Biochemist: The site on this cupin domain-containing protein from Enterobacterales mixes hydrophobic side chains with charges and exposed loop backbone. How does a 63-residue minibinder cover the greasy part while satisfying the polar groups?

The target is: MIKAFSKEIAKALVDPLVGIGIAELAKGKALNSFGTRIAAGKKVGCHAHFHGEEWYIILAGRGRMYLGDVENQKLVNFRNHNVKQGDIFCIPPGTAHQLQAESQLDLIFLCPNSHLETDRILFPDMC

The starting binder is: MPLSEESYKALLRDMRARARKAGNPEDIEELEREALRKVKNSPNYPVMRILIDEMFDSFLRRL

Here is the predicted structure of the unmutated complex.
């Protein structure tokens, strides 16, 4: 099944306090894909997964991806990167990540089913 | 049967009102579990899961 990001994200429900719209796109056996629109200045929760990868494709706008490696239930090796239209990157298992939008930020992320169930651990904000 | 936009908004309003009265992380986490149970069998569960997670993460950050 083919899905258009702009069409699906326009229908997404957005909680004004959170400022994030999520739209389910194509779904396979191994991976789910979601369209995401983050309002300028808003951020997702800081979290990590311990199995599988999470891939990000930035479609429009600017943001900053904050990273920290999980060791002994704490974050170490803090770093961050600008992300912008056209960027693609992979978050490996064991790396906590938190995405903050600087402008309105449109992206696709891919994840296995477990990331939507039990394989998600919350950490304190890095930004 | 998927939740309508109005039913989803009503669920979130109820959970948000109750989360504001919670004084500890355990009560916030129980509210999150209740919200997730209410949407678990919805065809749009993956989207609802992400949105509920982000909302409750924001409440936990305030504690």
């Amino acid at each position: 099944m083919i899905k258009a990001f702009s069409k699906e994200i326009a229908k997404a429900l957005v909680d004004p306090l959170v400022g994030i719209g999520i739209a389910e796109l194509a779904k396979g056996k191994a991976l789910n894909s979601f369209g995401t629109r983050i309002a300028a200045g808003k951020k997702v929760g800081c979290h990590a997964h311990f199995h599988g990868e999470e891939w990000y494709i930035i479609l429009a706008g600017r943001g900053r991806m904050y990273l920290g490696d999980v060791e002994n239930q704490k974050l170490v090796n803090f770093r961050n990167h600008n992300v912008k239209q056209g960027d693609i990157f992979c978050i490996p298992p064991g790396t906590a990540h938190q995405l903050q939008a600087e402008s309105q930020l449109d992206l696709i992320f891919l994840c296995p089913n477990s990331h939507l169930e039990t394989d998600r651990i919350l950490f304190p904000d890095m930004c | 049967m998927p939740l309508s936009e109005e039913s989803y908004k009503a669920l979130l309003r109820d959970m948000r009102a109750r989360a504001r009265k919670a004084g500890n992380p355990e009560d916030i986490e129980e509210l999150e579990r209740e919200a997730l149970r209410k949407v678990k069998n919805s065809p749009n569960y993956p989207v609802m899961r992400i949105l509920i997670d982000e909302m409750f993460d924001s409440f936990l950050r305030r504690l």

Structural biologist: Nothing here is measured; the structures and effects on binding are all model predictions. Initially, binder helix 3 lays Val47, Ile50 and Leu51 against target Ile22, while its Asp53 and Asp57 form salt bridges with target Arg120. Helix 1 reaches target Leu13 and Asp15.

Biochemist: What does Glu5Phe/Pro46Val/Leu51Phe do to the binder?

Structural biologist: It is predicted to be tolerated, without gain, so the start remains the running best. Phe51 adds target Ile20, and position 46 trades target Phe34 for Leu116. The binder shifts and its Asp53 loses the salt bridge, perhaps offsetting the new packing.

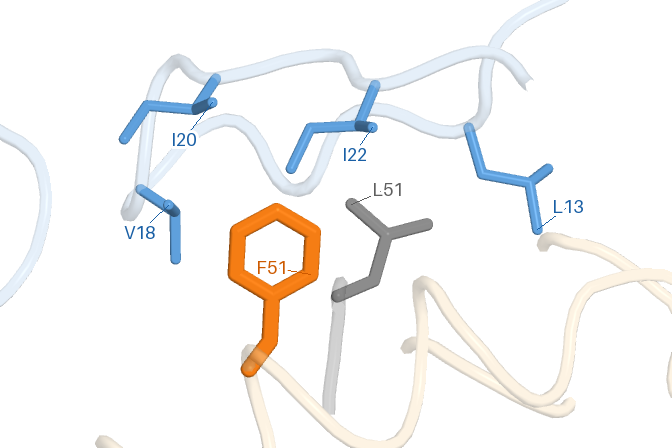
Leu51Phe near target Ile20 and Ile22, with the old side chain gray, the new one orange and target residues blue. Each close-up shows one of several predicted models, with close polar atoms joined by dashes; only those that persist from model to model count as bonds in the text.

Biochemist: And Glu5Phe/Asp53Lys/Leu60Val?

Structural biologist: This mutant is a poorer predicted binder and cannot be placed reliably. Lysine puts a positive charge where aspartate pairs with target Arg120, so repulsion is plausible.

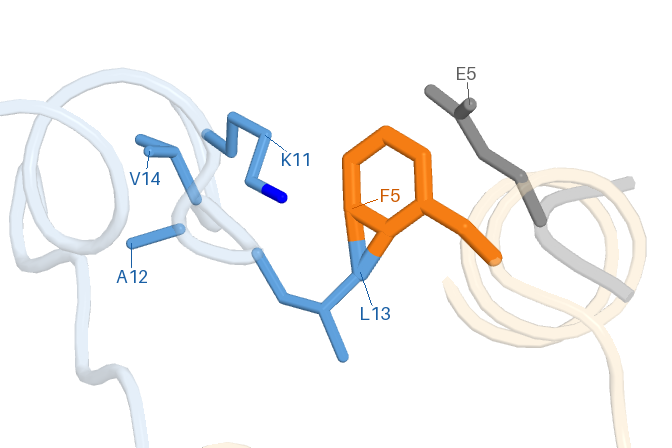
Glu5Phe near target Leu13 and Val14.

Biochemist: What about Leu51His/Glu54Met?

Structural biologist: The modelled interaction is essentially unchanged, and the start stays. Position 51 moves from target Ile22 to Leu13. Met54 takes up Ile22, possibly compensating, but lacks the glutamate's hydrogen bond to the backbone of target Gly45.

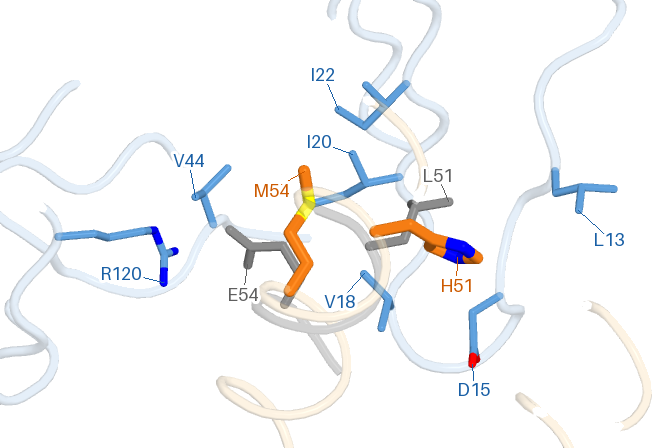
Leu51His/Glu54Met near target Leu13, Ile20 and Ile22.

Biochemist: How does Glu54His/Arg61Gln fare?

Structural biologist: It is predicted to improve binding and becomes the running best. His54 still rests on target Ile20 and Val44. Gln61 exchanges a salt bridge with target Asp125 for hydrogen bonds to that residue and the backbone of target Phe123. An amide both donates and accepts hydrogen bonds, which may suit this loop, though neither substitution is tried alone.

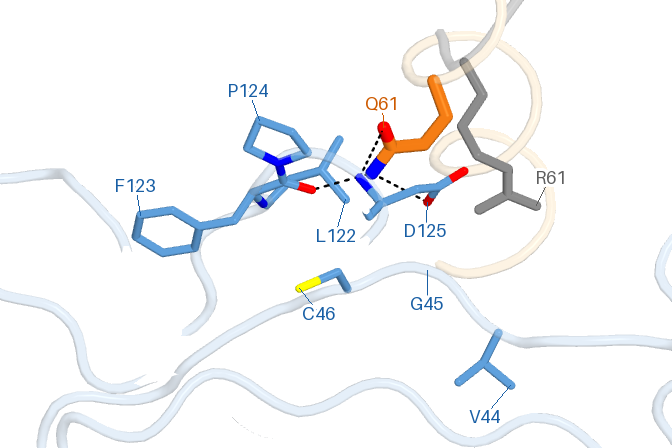
Arg61Gln near target Leu122, Phe123, Pro124 and Asp125.

Biochemist: On that background, what of Glu5Val/Leu12Lys/Pro46Val?

Structural biologist: The modelled interaction gets much weaker, with no dependable bound arrangement. Pro46 normally meets target Phe34, but valine there also occurs in a tolerated mutant, so the cause is unclear.

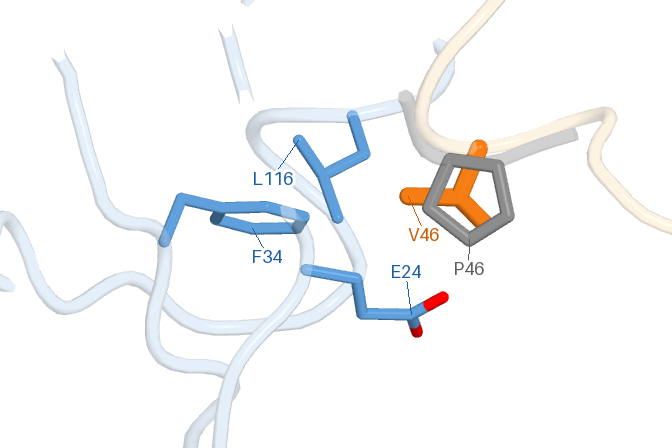
Pro46Val near target Glu24, Phe34 and Leu116.

Biochemist: And Arg20Ile/Leu51Phe/His54Phe?

Structural biologist: That is predicted to be very damaging, and the binder's placement is uncertain. Leu51 and His54 cover target Leu13, Ile22, Ile20 and Val44. Phe51 appears in a tolerated mutant, but two phenyl rings a turn apart may crowd this surface.

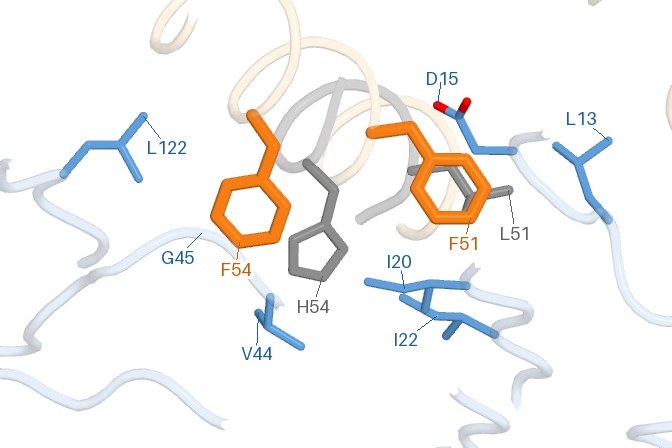
Leu51Phe/His54Phe near target Ile20, Ile22 and Val44.

Biochemist: What happens with Ser4Thr/Pro43Glu/Met48Val?

Structural biologist: It is a far better predicted binder, and all three substitutions join the running best. Their own contacts don't explain it: Thr4 and Val48 only graze target Leu13, and Glu43 has no lasting partner. The effect may be indirect, since binder Tyr8 gains a hydrogen bond to target Asp15 as binder Arg16 loses its salt bridge there, and binder Lys9 reaches target Pro16.

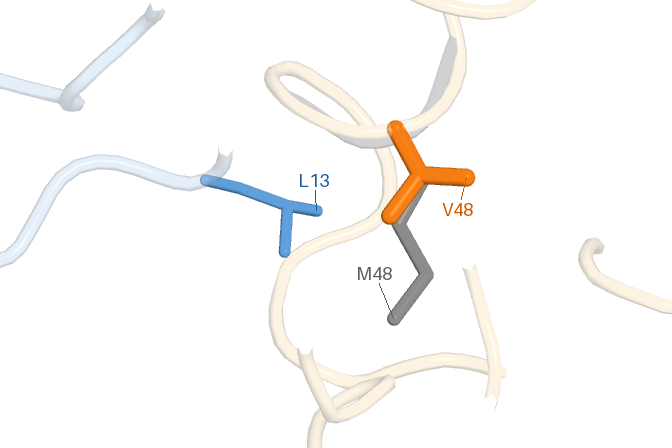
Met48Val near target Leu13.

Biochemist: What about Lys9Glu/Ile50Met?

Structural biologist: The pair is predicted to impair binding severely. Glu9 lets go of target Pro16, and binder Tyr8 loses its hydrogen bond. Met50 touches the same target residues as isoleucine, Ile22, Phe34, Phe109 and Leu116, though a flexible, unbranched chain may fit them less well.

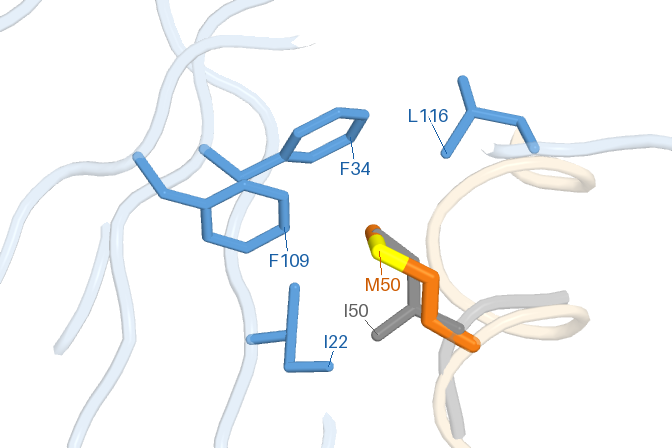
Ile50Met among target Ile22, Phe34, Phe109 and Leu116.

Biochemist: And Leu12Met/Pro46Lys/Asp53Gln?

Structural biologist: The modelled interaction gets weaker. Lys46 gains hydrogen bonds to target Asn32 and Asn113, but Met12 gives up leucine's packing on target Pro16 and Leu17, and neutral Gln53 cannot form a salt bridge with target Arg120. The losses apparently outweigh the gains.

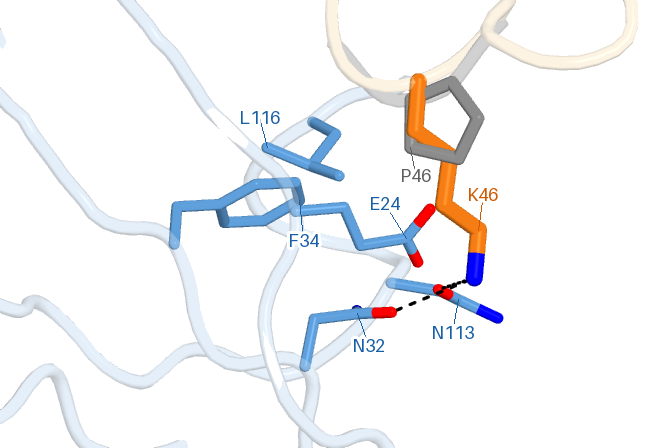
Pro46Lys near target Asn32, Phe34 and Asn113.

Biochemist: How about Leu3Tyr/Leu51Met/Asp57Asn?

Structural biologist: This is a poorer predicted binder. Met51 leaves target Ile22, and Asn57 trades the salt bridge with target Arg120 for backbone hydrogen bonds to target Cys46 and Phe123. Tyr3 stays peripheral, while binder Tyr8 parts from target Asp15. Any of these losses could contribute.

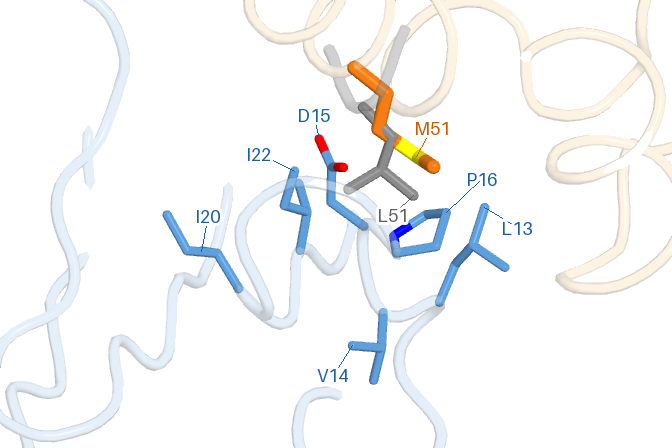
Leu51Met near target Leu13, Asp15 and Ile22.

Biochemist: What does Gly23His/Val47Pro/Arg49Lys do?

Structural biologist: It is predicted to be tolerated, leaving the running best unchanged. Pro47 touches less than valine but keeps target Ile22 and Glu24; proline is often accommodated near a helix's start. Lys49 retains the backbone hydrogen bond to target Leu116, though not to Glu117, and His23 has no steady contact.

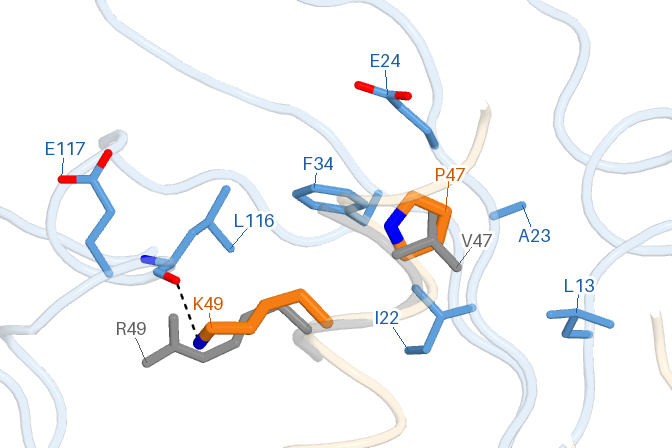
Val47Pro/Arg49Lys near target Ile22, Glu24, Leu116 and Glu117.

Biochemist: And Tyr8His/Met55His?

Structural biologist: Predicted binding gets much weaker. His8 loses tyrosine's packing on target Leu13 and its hydrogen bond to target Asp15, perhaps for lack of reach. His55 bonds to that aspartate instead, but binder Lys9 and Leu12 come away from target Pro16.

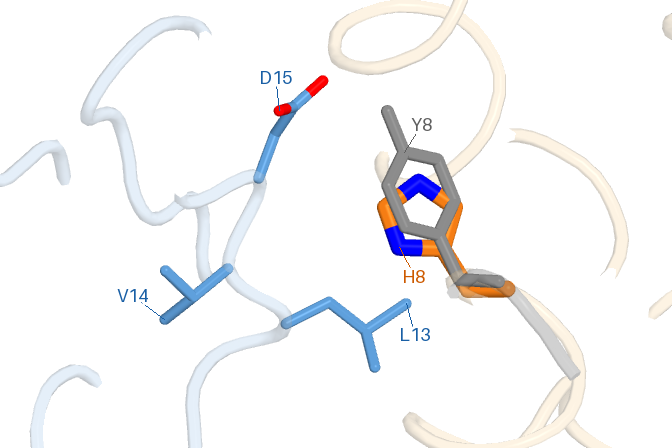
Tyr8His near target Leu13, Val14 and Asp15.

Biochemist: What of Pro46Leu/Val47Leu?

Structural biologist: These substitutions are predicted to be highly damaging, and no trustworthy complex emerges. Val47 nestles among target Leu13, Ile22, Ala23, Glu24 and Phe34, with Pro46 alongside, so two larger side chains may not fit.

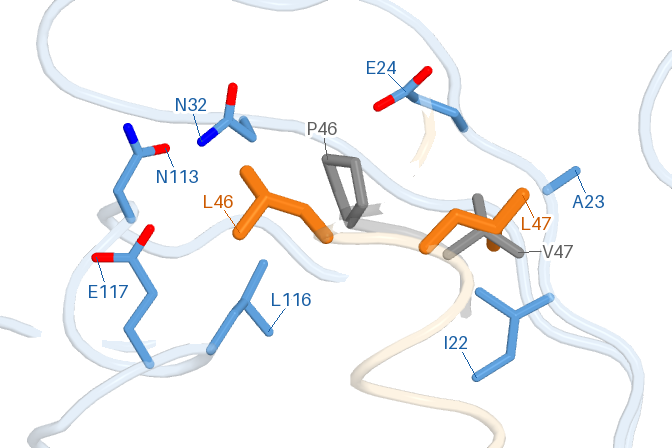
Pro46Leu/Val47Leu near target Ile22, Glu24 and Leu116.

Biochemist: How does Ile50Met/Asp53Gln do?

Structural biologist: It is a far poorer predicted binder. Met50 keeps its hydrophobic neighbors, while Gln53 lies against target Arg120 without the charge pairing. Binder Tyr8 again loses its hydrogen bond, suggesting that changes in helix 3 can unsettle helix 1.

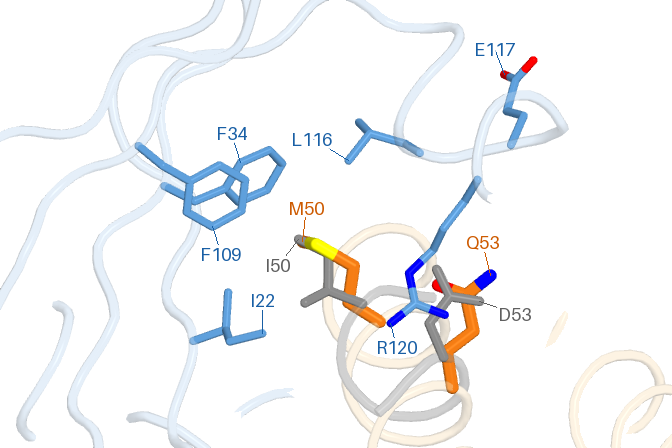
Ile50Met/Asp53Gln near target Phe34, Leu116 and Arg120.

Biochemist: And Glu5Gln/Ile50Met?

Structural biologist: The modelled interaction weakens sharply. Gln5 adds a hydrogen bond to the backbone of target Val14, yet helix 1 loses its packing on target Pro16 and its hydrogen bond to Asp15. All three Met50 mutants share those losses, which casts suspicion on methionine, although its own contacts show no reason.

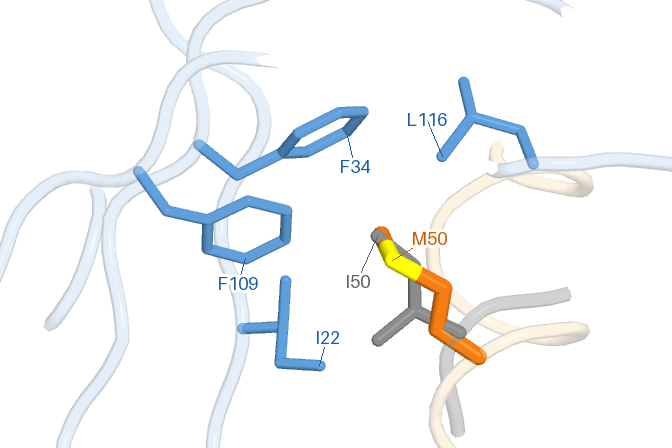
Ile50Met beside target Ile22, Phe34, Phe109 and Leu116.

Biochemist: What about Arg16Tyr/Asp53Gln?

Structural biologist: That mutant is predicted to impair binding greatly. Tyr16 only brushes target Leu17, where arginine packs. Gln53 gains a backbone hydrogen bond to target Leu116 but forfeits the salt bridge, and binder Ile50 loses target Phe109.

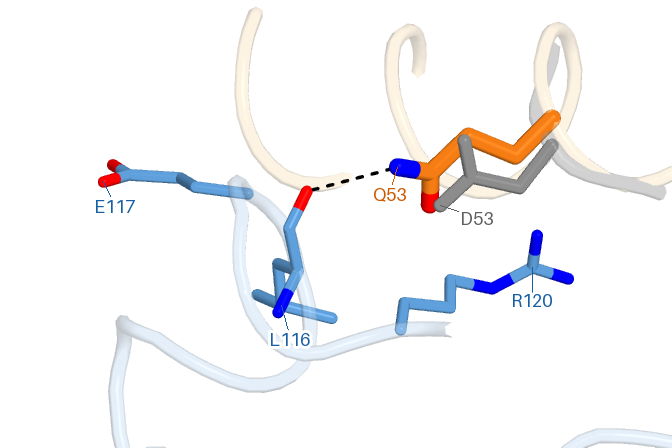
Asp53Gln near target Leu116, Glu117 and Arg120.

Biochemist: And Glu5Gln/Asp53Gln?

Structural biologist: It is a much poorer predicted binder. The glutamines bond to the target backbone at Val14 and Leu116, respectively, but position 53 no longer pairs its charge with target Arg120, and helix 1 slips off target Pro16.

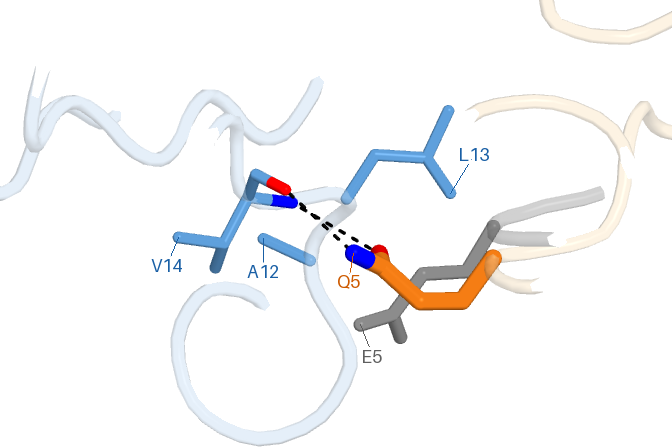
Glu5Gln near target Ala12, Leu13 and Val14.

Biochemist: What does Glu5Gln/Arg16Tyr do?

Structural biologist: It is predicted to be advantageous and becomes the running best. Gln5 keeps target Leu13 and adds packing and a backbone hydrogen bond at target Val14, while Tyr16 lies on target Leu17. Each substitution fares badly alongside Asp53Gln, so Gln53 is the likely culprit in those mutants. Which one brings the gain here is unresolved.

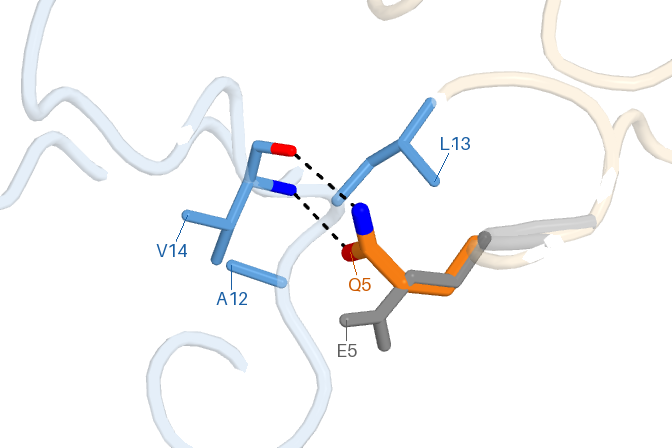
Glu5Gln beside target Ala12, Leu13 and Val14.

Biochemist: How about Pro46Trp/Asp57His?

Structural biologist: The modelled interaction gets far weaker. Trp46 spreads onto target Leu116 and Glu117, where binder Arg49 loses packing and a hydrogen bond, as if displaced by the ring. His57 gains a backbone hydrogen bond to target Phe123 but gives up the salt bridge with target Arg120.

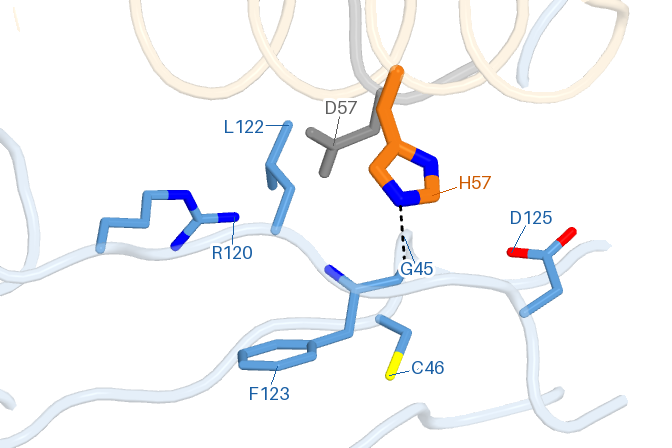
Asp57His near target Gly45, Arg120, Leu122 and Phe123.

Biochemist: Which design comes out best overall?

Structural biologist: The one carrying Ser4Thr/Glu5Gln/Arg16Tyr/Pro43Glu/Met48Val/Glu54His/Arg61Gln, a far better predicted binder than the start, with a confidently modelled interface.

Its sequence is: MPLTQESYKALLRDMYARARKAGNPEDIEELEREALRKVKNSENYPVVRILIDHMFDSFLQRL

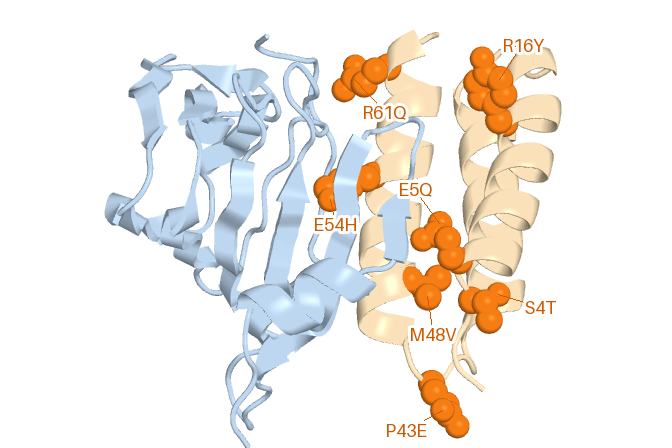
The final complex, with the target pale blue, the binder pale orange and side chains that differ from the start as orange spheres.

Biochemist: So what does this target want from a binder?

Structural biologist: The predictions favor compact hydrophobic side chains on helix 3: Pro46, Val47, Ile50 and Leu51 cover the patch around target Ile22 and Phe34, and His54 extends that cover to target Ile20 and Val44. Beside them, they favor aspartates at binder positions 53 and 57 for target Arg120, and hydrogen-bonding side chains, Arg49 and Gln61, for the target's loop backbone. On helix 1, Gln5 and Tyr8 supply hydrogen bonds, and Leu12 and Tyr16 packing, along target Leu13 to Leu17. Binder Thr4, Glu43 and Val48 are favored as a group, despite little direct contact.

The predictions disfavor mutants with methionine at 50, histidines at 8 and 55, bulky residues at 46 and 47, or either aspartate replaced, even when new hydrogen bonds appear. Because the substitutions always come in combinations, each single-position preference remains an inference.